The target was a bacterial DUF192 domain-containing protein: MFKTMVVARLQKNNAVISDHVIQADTFGKRLKGLIGYKQLPPNHSILIKPCKSIHTFFMRFPIDVLFLSDQNDVIAMYKALQPYRITATVRKACAVLETNAGVIITHQISLRDQLRFEI

The starting binder was a nanobody, numbered sequentially along its chain: QVQLVESGGGLVQAGGSLRLSCAASGLTLRLFELGWFRQAPGKEREFVAAISSGGETGYADSVKGRFTISRDNSKNTQYLQMNSLKPEDTAVYYCAAVGAYYFPSSEESAYWGQGTQVTVSS

Folding the sequences together gives this model.
Amino acid sequence: MFKTMVVARLQKNNAVISDHVIQADTFGKRLKGLIGYKQLPPNHSILIKPCKSIHTFFMRFPIDVLFLSDQNDVIAMYKALQPYRITATVRKACAVLETNAGVIITHQISLRDQLRFEI
Amino acid sequence: QVQLVESGGGLVQAGGSLRLSCAASGLTLRLFELGWFRQAPGKEREFVAAISSGGETGYADSVKGRFTISRDNSKNTQYLQMNSLKPEDTAVYYCAAVGAYYFPSSEESAYWGQGTQVTVSS
Repeated sequence: MFKTMVVARLQKNNAVISDHVIQADTFGKRLKGLIGYKQLPPNHSILIKPCKSIHTFFMRFPIDVLFLSDQNDVIAMYKALQPYRITATVRKACAVLETNAGVIITHQISLRDQLRFEI
Repeated sequence: QVQLVESGGGLVQAGGSLRLSCAASGLTLRLFELGWFRQAPGKEREFVAAISSGGETGYADSVKGRFTISRDNSKNTQYLQMNSLKPEDTAVYYCAAVGAYYFPSSEESAYWGQGTQVTVSS
């Protein structure tokens, strides 16, 4: 488990969409130890950077997925992506933020919204 | 240089069996999560079966109990044993290899075969 104090905020309204952003390394990281539960821990998210595509093989719960530009704009998203799926490659993506399902709807996150990551 | 090649498809009567193979070159399957997807005409590609590097398996509800995914790392090949076939199993079947849970480069999230046709007649 990575130690992180990073918070993700939605720029348009300063809402905290995650208060515990886990920063995953690009290669060799396995999330099975975190995904053995029925969901991510509350208010946790996983930031994968760099990343243009993800899969959900052997996950046990759906997730919300935000593809982010180099300026942290939301350029693609998947609501409640089910296990055993492979996303399209988002060529302009520089990072992916994974959260529990429902976060996009709860915070009314839309394409072109911008995120801010703070300590 | 990476190739996944499916074989073993064909025409079979309902109730019959087929075994699909997917042989890899240009990558070592042992390091990958493996899967099968299928696509019927006019429909989206759908998940069929997956097997982890550690041997854990997962199946779509529609095939559970009838299909068995397996891997033989020494032959760099994965297999889909398809029993009790039904007309609704008719589709092009694609094998896939996905890396660790994330792909950090501009590379593909998965490597795909070109597909093999399975046709189940009633």

Every structure, and every gain, loss or tie described here, was computed rather than measured.

## Variant 1

E56D/Y102F/P104L/A110L changed CDR2 and CDR3. Binder Glu56 had touched target Phe58 and formed a salt bridge with Arg60, while binder Tyr102, Pro104 and Ala110 lay against target Ile48, Thr26/Phe27 and Ile86, respectively.

Predicted binding was weaker than for the starting design, which remained the current lead. The nanobody shifted, and its Phe102 reached target Ile35 and Met59. Losing the salt bridge and binder Gly99's backbone hydrogen bond to target His55 may have outweighed this.

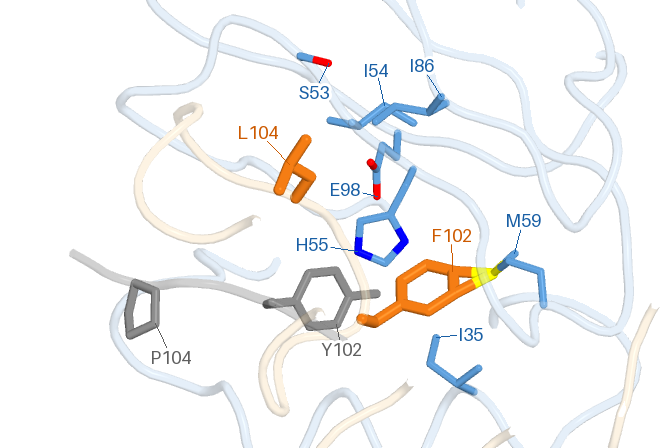
Y102F and P104L near target Ile35, His55 and Met59, with the old binder overlaid on the new pose (old side chains gray, new orange, target blue). Each close-up shows one of several predicted models, with close polar atoms joined by dashes; the text follows the consensus of the predictions, so the two can differ.

## Variant 2

In A50Y/Y101E/Y102Q/F103Y, the replaced Ala50 had nestled against target Phe57, Phe58 and Tyr84. Binder Tyr101 had contacted target Lys32, Tyr102 had met Ile48, and Phe103 had skimmed target residues 50–53.

Predicted binding became far weaker, and no reliable complex emerged. Tyrosine may have crowded alanine's aromatic neighbors, though no single substitution could be blamed.

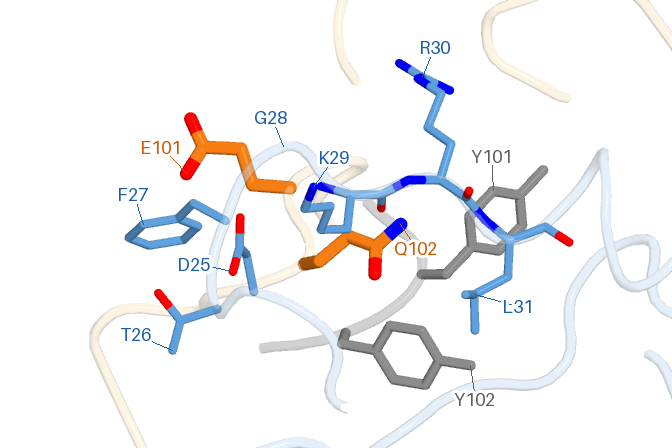
Y102Q and Y101E, overlaid on the earlier pose near target residues 25–31.

## Variant 3

G35Y/S52F/Y102N altered all three CDRs. Binder Gly35 had grazed target Phe57, Ser52 had rested on target Phe58, and Tyr102 on target Ile48.

This variant was far weaker in predicted binding and could not be placed reliably. Two rings in place of small residues probably left too little room for the target's phenylalanines.

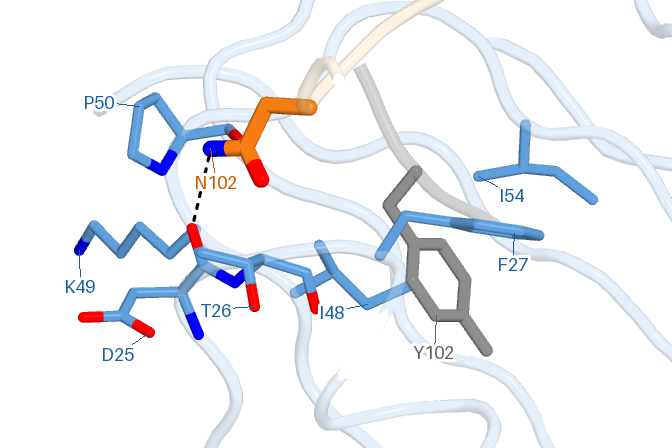
Y102N near target Phe27, Ile48 and Pro50.

## Variant 4

E33L/G35W/S106W replaced Glu33, which lay against target Phe58, along with Gly35 and Ser106, which brushed target Phe57 and Lys52.

The result was much weaker predicted binding, with no trustworthy pose. As in variant 3, a bulky ring at binder position 35 was a plausible obstacle.

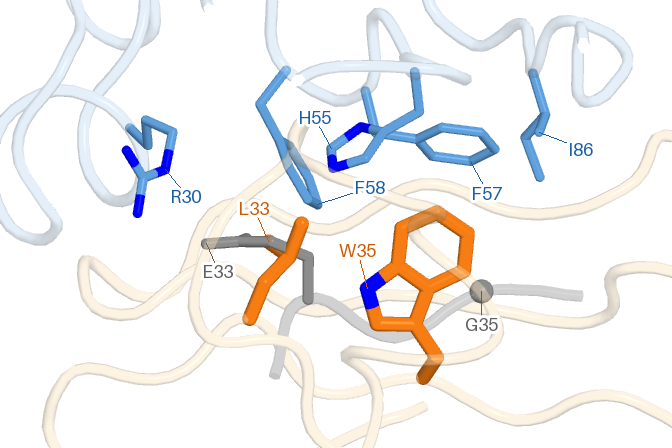
E33L and G35W near target His55, Phe57 and Phe58.

## Variant 5

Next came A50S/S53A/V98L/Y101R. Binder Ala50 had met the target's three aromatic residues, and Ser53 had no persistent partner. Binder Val98 had touched target His55, Phe57 and Ile86, and Tyr101 target Lys32.

Predicted binding weakened. In a shifted pose, binder Arg101 formed a salt bridge with target Glu98 and backbone hydrogen bonds with Leu31 and His55. However, binder Ser50 kept only target Phe58, Leu98 lost Ile86, and hydrogen bonds from binder Gly99, Glu108 and Ser109 disappeared. These losses apparently exceeded the arginine's contribution.

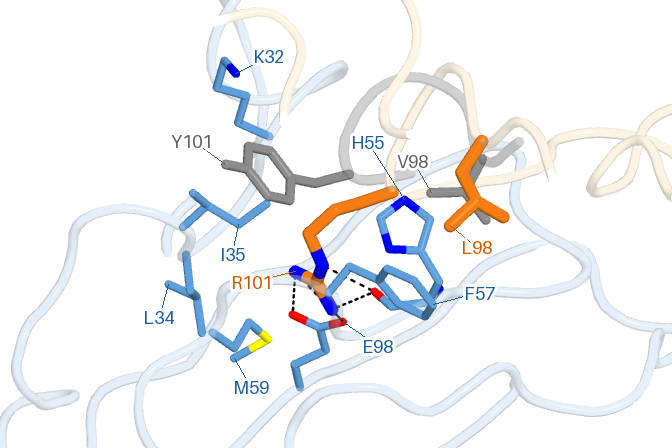
Y101R and V98L near target His55, Phe57 and Glu98.

## Variant 6

G58F changed only a CDR2 glycine that had lightly touched target Phe58 and Tyr84.

That sufficed to make predicted binding far weaker and the placement uncertain. The glycine probably provided clearance for the target's rings, or backbone freedom that phenylalanine lacks.

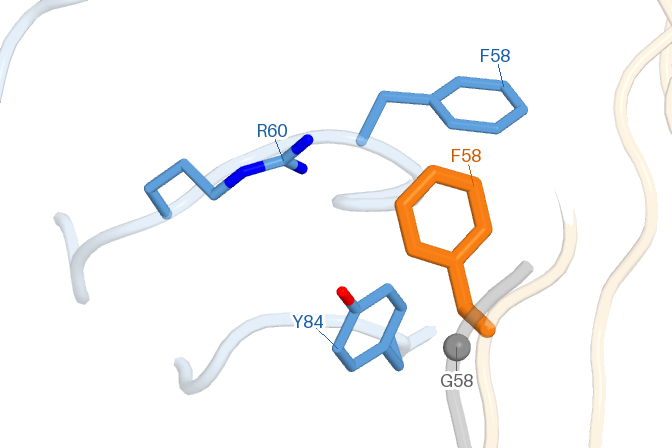
G58F beside target Phe58, Arg60 and Tyr84.

## Variant 7

L34N/Y101D/P104L replaced Leu34, at the margin of target Phe57, Tyr101, against target Lys32, and Pro104, against target Thr26 and Phe27.

Predicted binding was essentially unchanged, and the current lead stayed. Binder Asp101 made a backbone hydrogen bond to target His55, and Ser106 reached target Pro50, while binder positions 102 and 104 lost their packing. Gains and losses seemed to cancel.

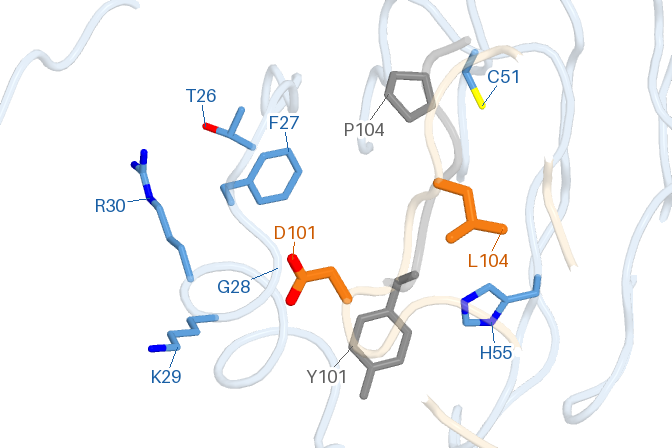
Y101D and P104L near target Phe27, Arg30 and His55.

## Variant 8

V98L/E108N/S109T was confined to CDR3. Val98 had contacted target His55, Phe57 and Ile86, while Glu108 and Ser109 had hydrogen-bonded to target Thr89 and Ser53.

Weaker predicted binding followed. Binder Leu98 kept valine's partners, but Asn108 lost steady contact and Thr109 merely rested against target Ser53. The two missing hydrogen bonds offered a likely explanation.

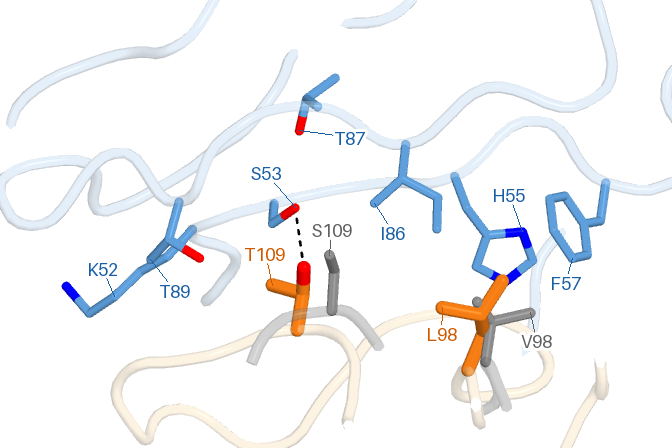
S109T and V98L near target Ser53, Phe57 and Thr89.

## Variant 9

Y102R replaced the CDR3 tyrosine that had leaned on target Ile48.

Predicted binding was stronger, making this the current lead. Binder Arg102 lay along the target's helical Arg30 and hydrogen-bonded to its backbone. Binder Ser105 and Ser109 also gained backbone hydrogen bonds, with target Pro50 and Ser53. Arginine's long, flexible side chain, tipped with hydrogen-bond donors, probably helped the loop settle.

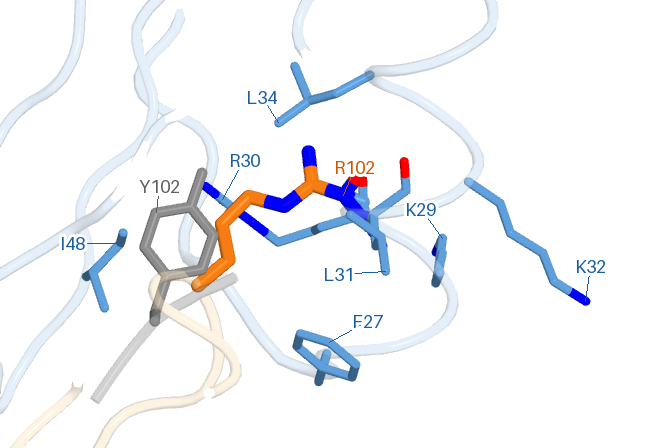
Y102R near target Arg30, Leu31 and Ile48.

## Variant 10

E33D/R102M/S105Y changed Glu33, beside target Phe58, and the residues now hydrogen-bonded to the backbone of target Arg30 and Pro50.

Predicted binding turned far weaker. The pose moved, and although binder Asp33 hydrogen-bonded to target His55, Gly99 no longer did. Binder Met102 and Tyr105 found no lasting partners. Methionine lacks arginine's side-chain donors, which may have helped loosen the loop.

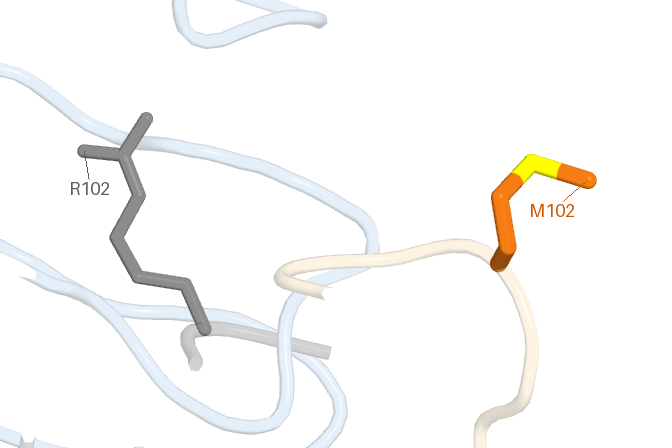
R102M, with the old binder overlaid on the new pose and no target residue near enough to draw.

## Variant 11

V98Y/G99I/A100V/Y101V rewrote a stretch of CDR3 around target His55. All four original residues had contacted it, Gly99 through a backbone hydrogen bond and Ala100 only lightly. Binder Val98 had also met target Phe57 and Ile86, and Tyr101 now touched Ile54.

The modelled complex was unreliable and predicted binding much weaker. Enlarging three consecutive residues may have prevented the binder's backbone from approaching the histidine.

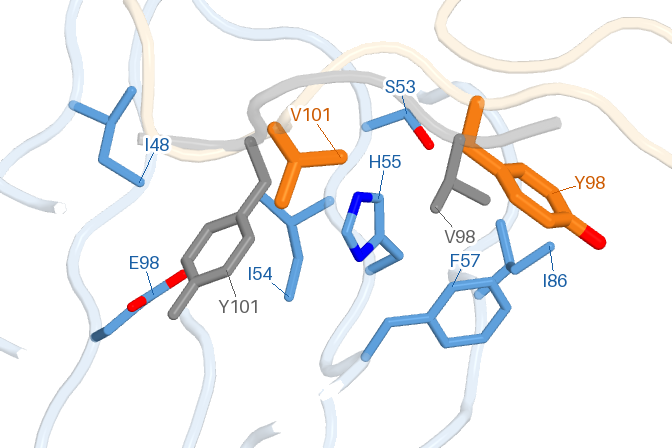
Y101V and V98Y near target Ile54, His55 and Phe57.

## Variant 12

A50R/A96G/A100V/Y101F replaced Ala50, against target Phe57, Phe58 and Tyr84, and Tyr101, against target Ile54 and His55. Binder Ala96 and Ala100 had only brushed target Ile86 and His55.

Far weaker predicted binding resulted, again without a dependable pose. A long, charged residue at binder position 50 seemed ill-suited to its aromatic surroundings, though Val100, shared with variant 11, could also have contributed.

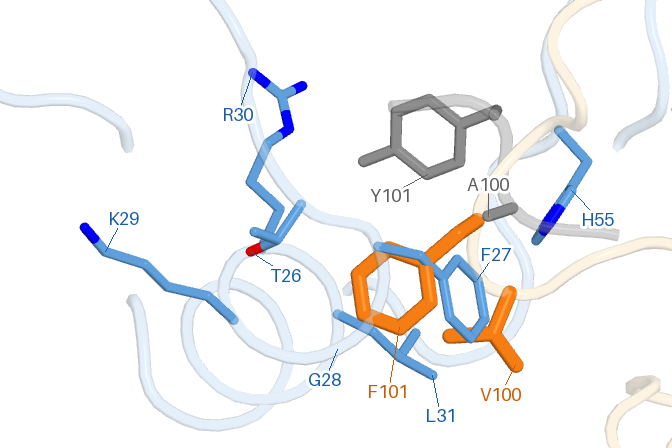
Y101F and A100V, overlaid on the earlier pose near target Phe27, Leu31 and His55.

## Variant 13

In E33L/E56R/Y101F/F103Y, both replaced glutamates had contacted target Phe58, and Glu56 had also paired with Arg60. Binder Tyr101 had touched target Ile54 and His55, whereas Phe103 had grazed target Asp25, Thr26 and Ile48.

Predicted binding strengthened, and the variant became the current lead. In a new pose, binder Tyr103 sat among target residues including Arg30, Ile48, Cys51 and Ile54, and hydrogen-bonded to target Glu98. Binder Phe101 met target Phe27, Arg30 and Leu31, and Leu33 covered His55 and Phe57. Binder Arg56 kept target Phe58 without the salt bridge. Broader packing probably drove the gain, though the substitutions were not separated.

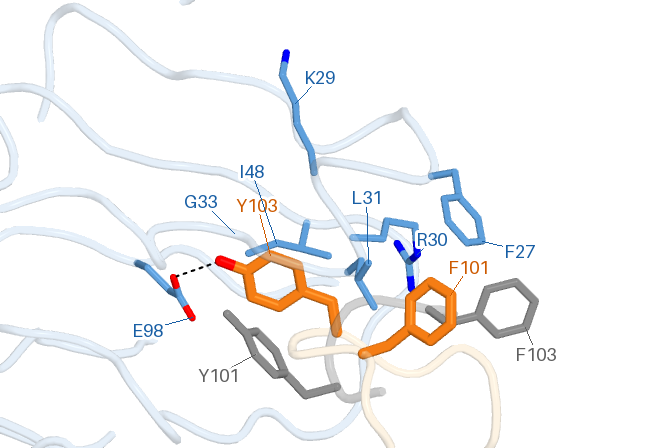
F103Y and Y101F near target Phe27, Arg30 and Glu98, with the old binder overlaid on the new pose.

## Variant 14

Y103D replaced that tyrosine, which had packed widely and hydrogen-bonded to target Arg30 and Glu98.

The change left predicted binding weaker. Binder Asp103 made no sustained contact, and neighboring residues 100–102 lost interactions too. Aspartate was probably too short to fill the site, and its charge ill-matched to target Glu98.

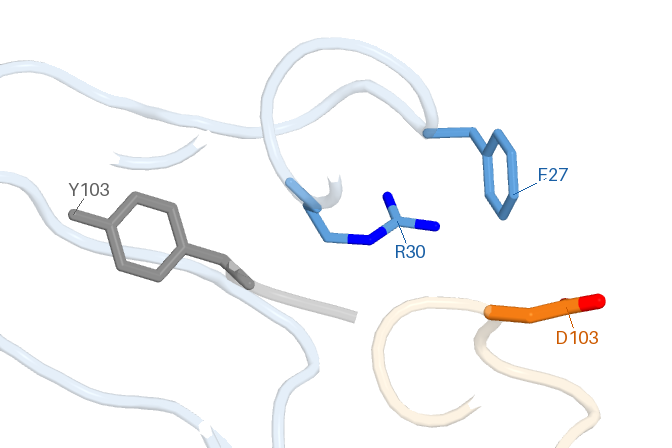
Y103D near target Phe27 and Arg30, with the old binder overlaid on the new pose.

## Variant 15

A100P/P104S/S105V changed Ala100 and Pro104, which had made backbone hydrogen bonds to target His55 and Arg30, and Ser105, which had skimmed Arg30.

Stronger predicted binding made this the current lead. Binder Pro100 gave up its hydrogen bond, but Ser104 paired backbone to backbone with target strand residues Lys52 and Ser53, and Val105 met target Pro50. Unlike proline, serine has a backbone NH to donate, which may have enabled the pairing.

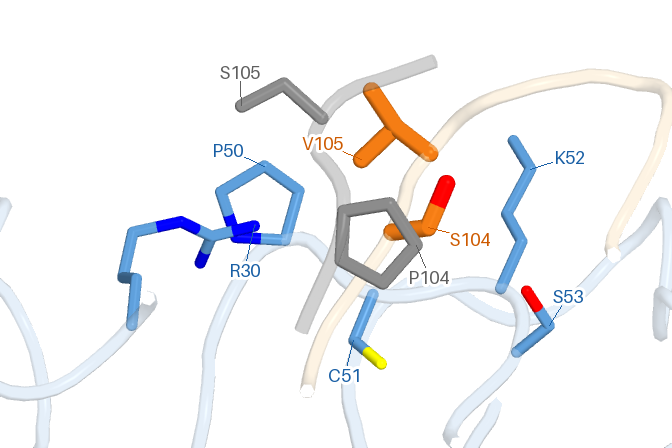
P104S and S105V near target Pro50, Lys52 and Ser53.

## What the predictions favor

Variant 15 was the best overall, with far stronger predicted binding than the start. It carried E33L/E56R/A100P/Y101F/Y102R/F103Y/P104S/S105V: QVQLVESGGGLVQAGGSLRLSCAASGLTLRLFLLGWFRQAPGKEREFVAAISSGGRTGYADSVKGRFTISRDNSKNTQYLQMNSLKPEDTAVYYCAAVGPFRYSVSEESAYWGQGTQVTVSS

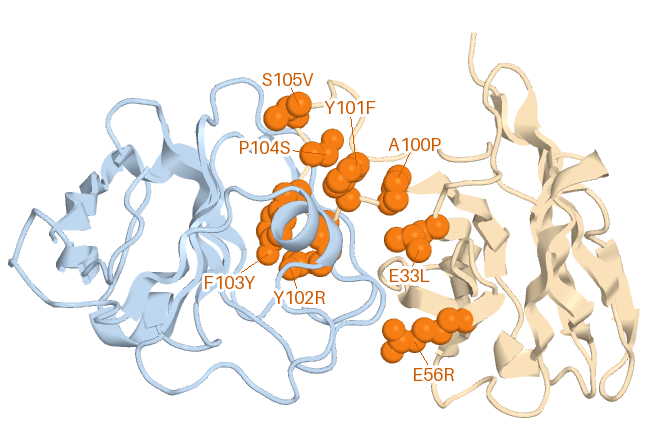
The final complex, with the target pale blue, the binder pale orange and substituted side chains as orange spheres.

Around target His55, Phe57, Phe58, Tyr84 and Ile86, the predictions favored nonpolar packing from binder Leu33, Val98 and framework residues Phe37, Phe47 and Trp112. They also favored small residues at binder positions 35, 50, 52, 58 and 99. Every variant with a large residue at one of these fared badly, although only G58F was tested alone.

In CDR3, they favored Phe101 against the target helix, Arg102 forming backbone hydrogen bonds and a salt bridge with target Glu98, and Tyr103 combining broad packing with a hydrogen bond to that glutamate. Binder Ser104 suited the target strand, while Glu107 and Ser109 added polar contacts around target Thr89. The predictions argued against shortening residue 103 to an acid, sacrificing the loop's hydrogen bonds without replacement, or crowding the target's aromatic rings.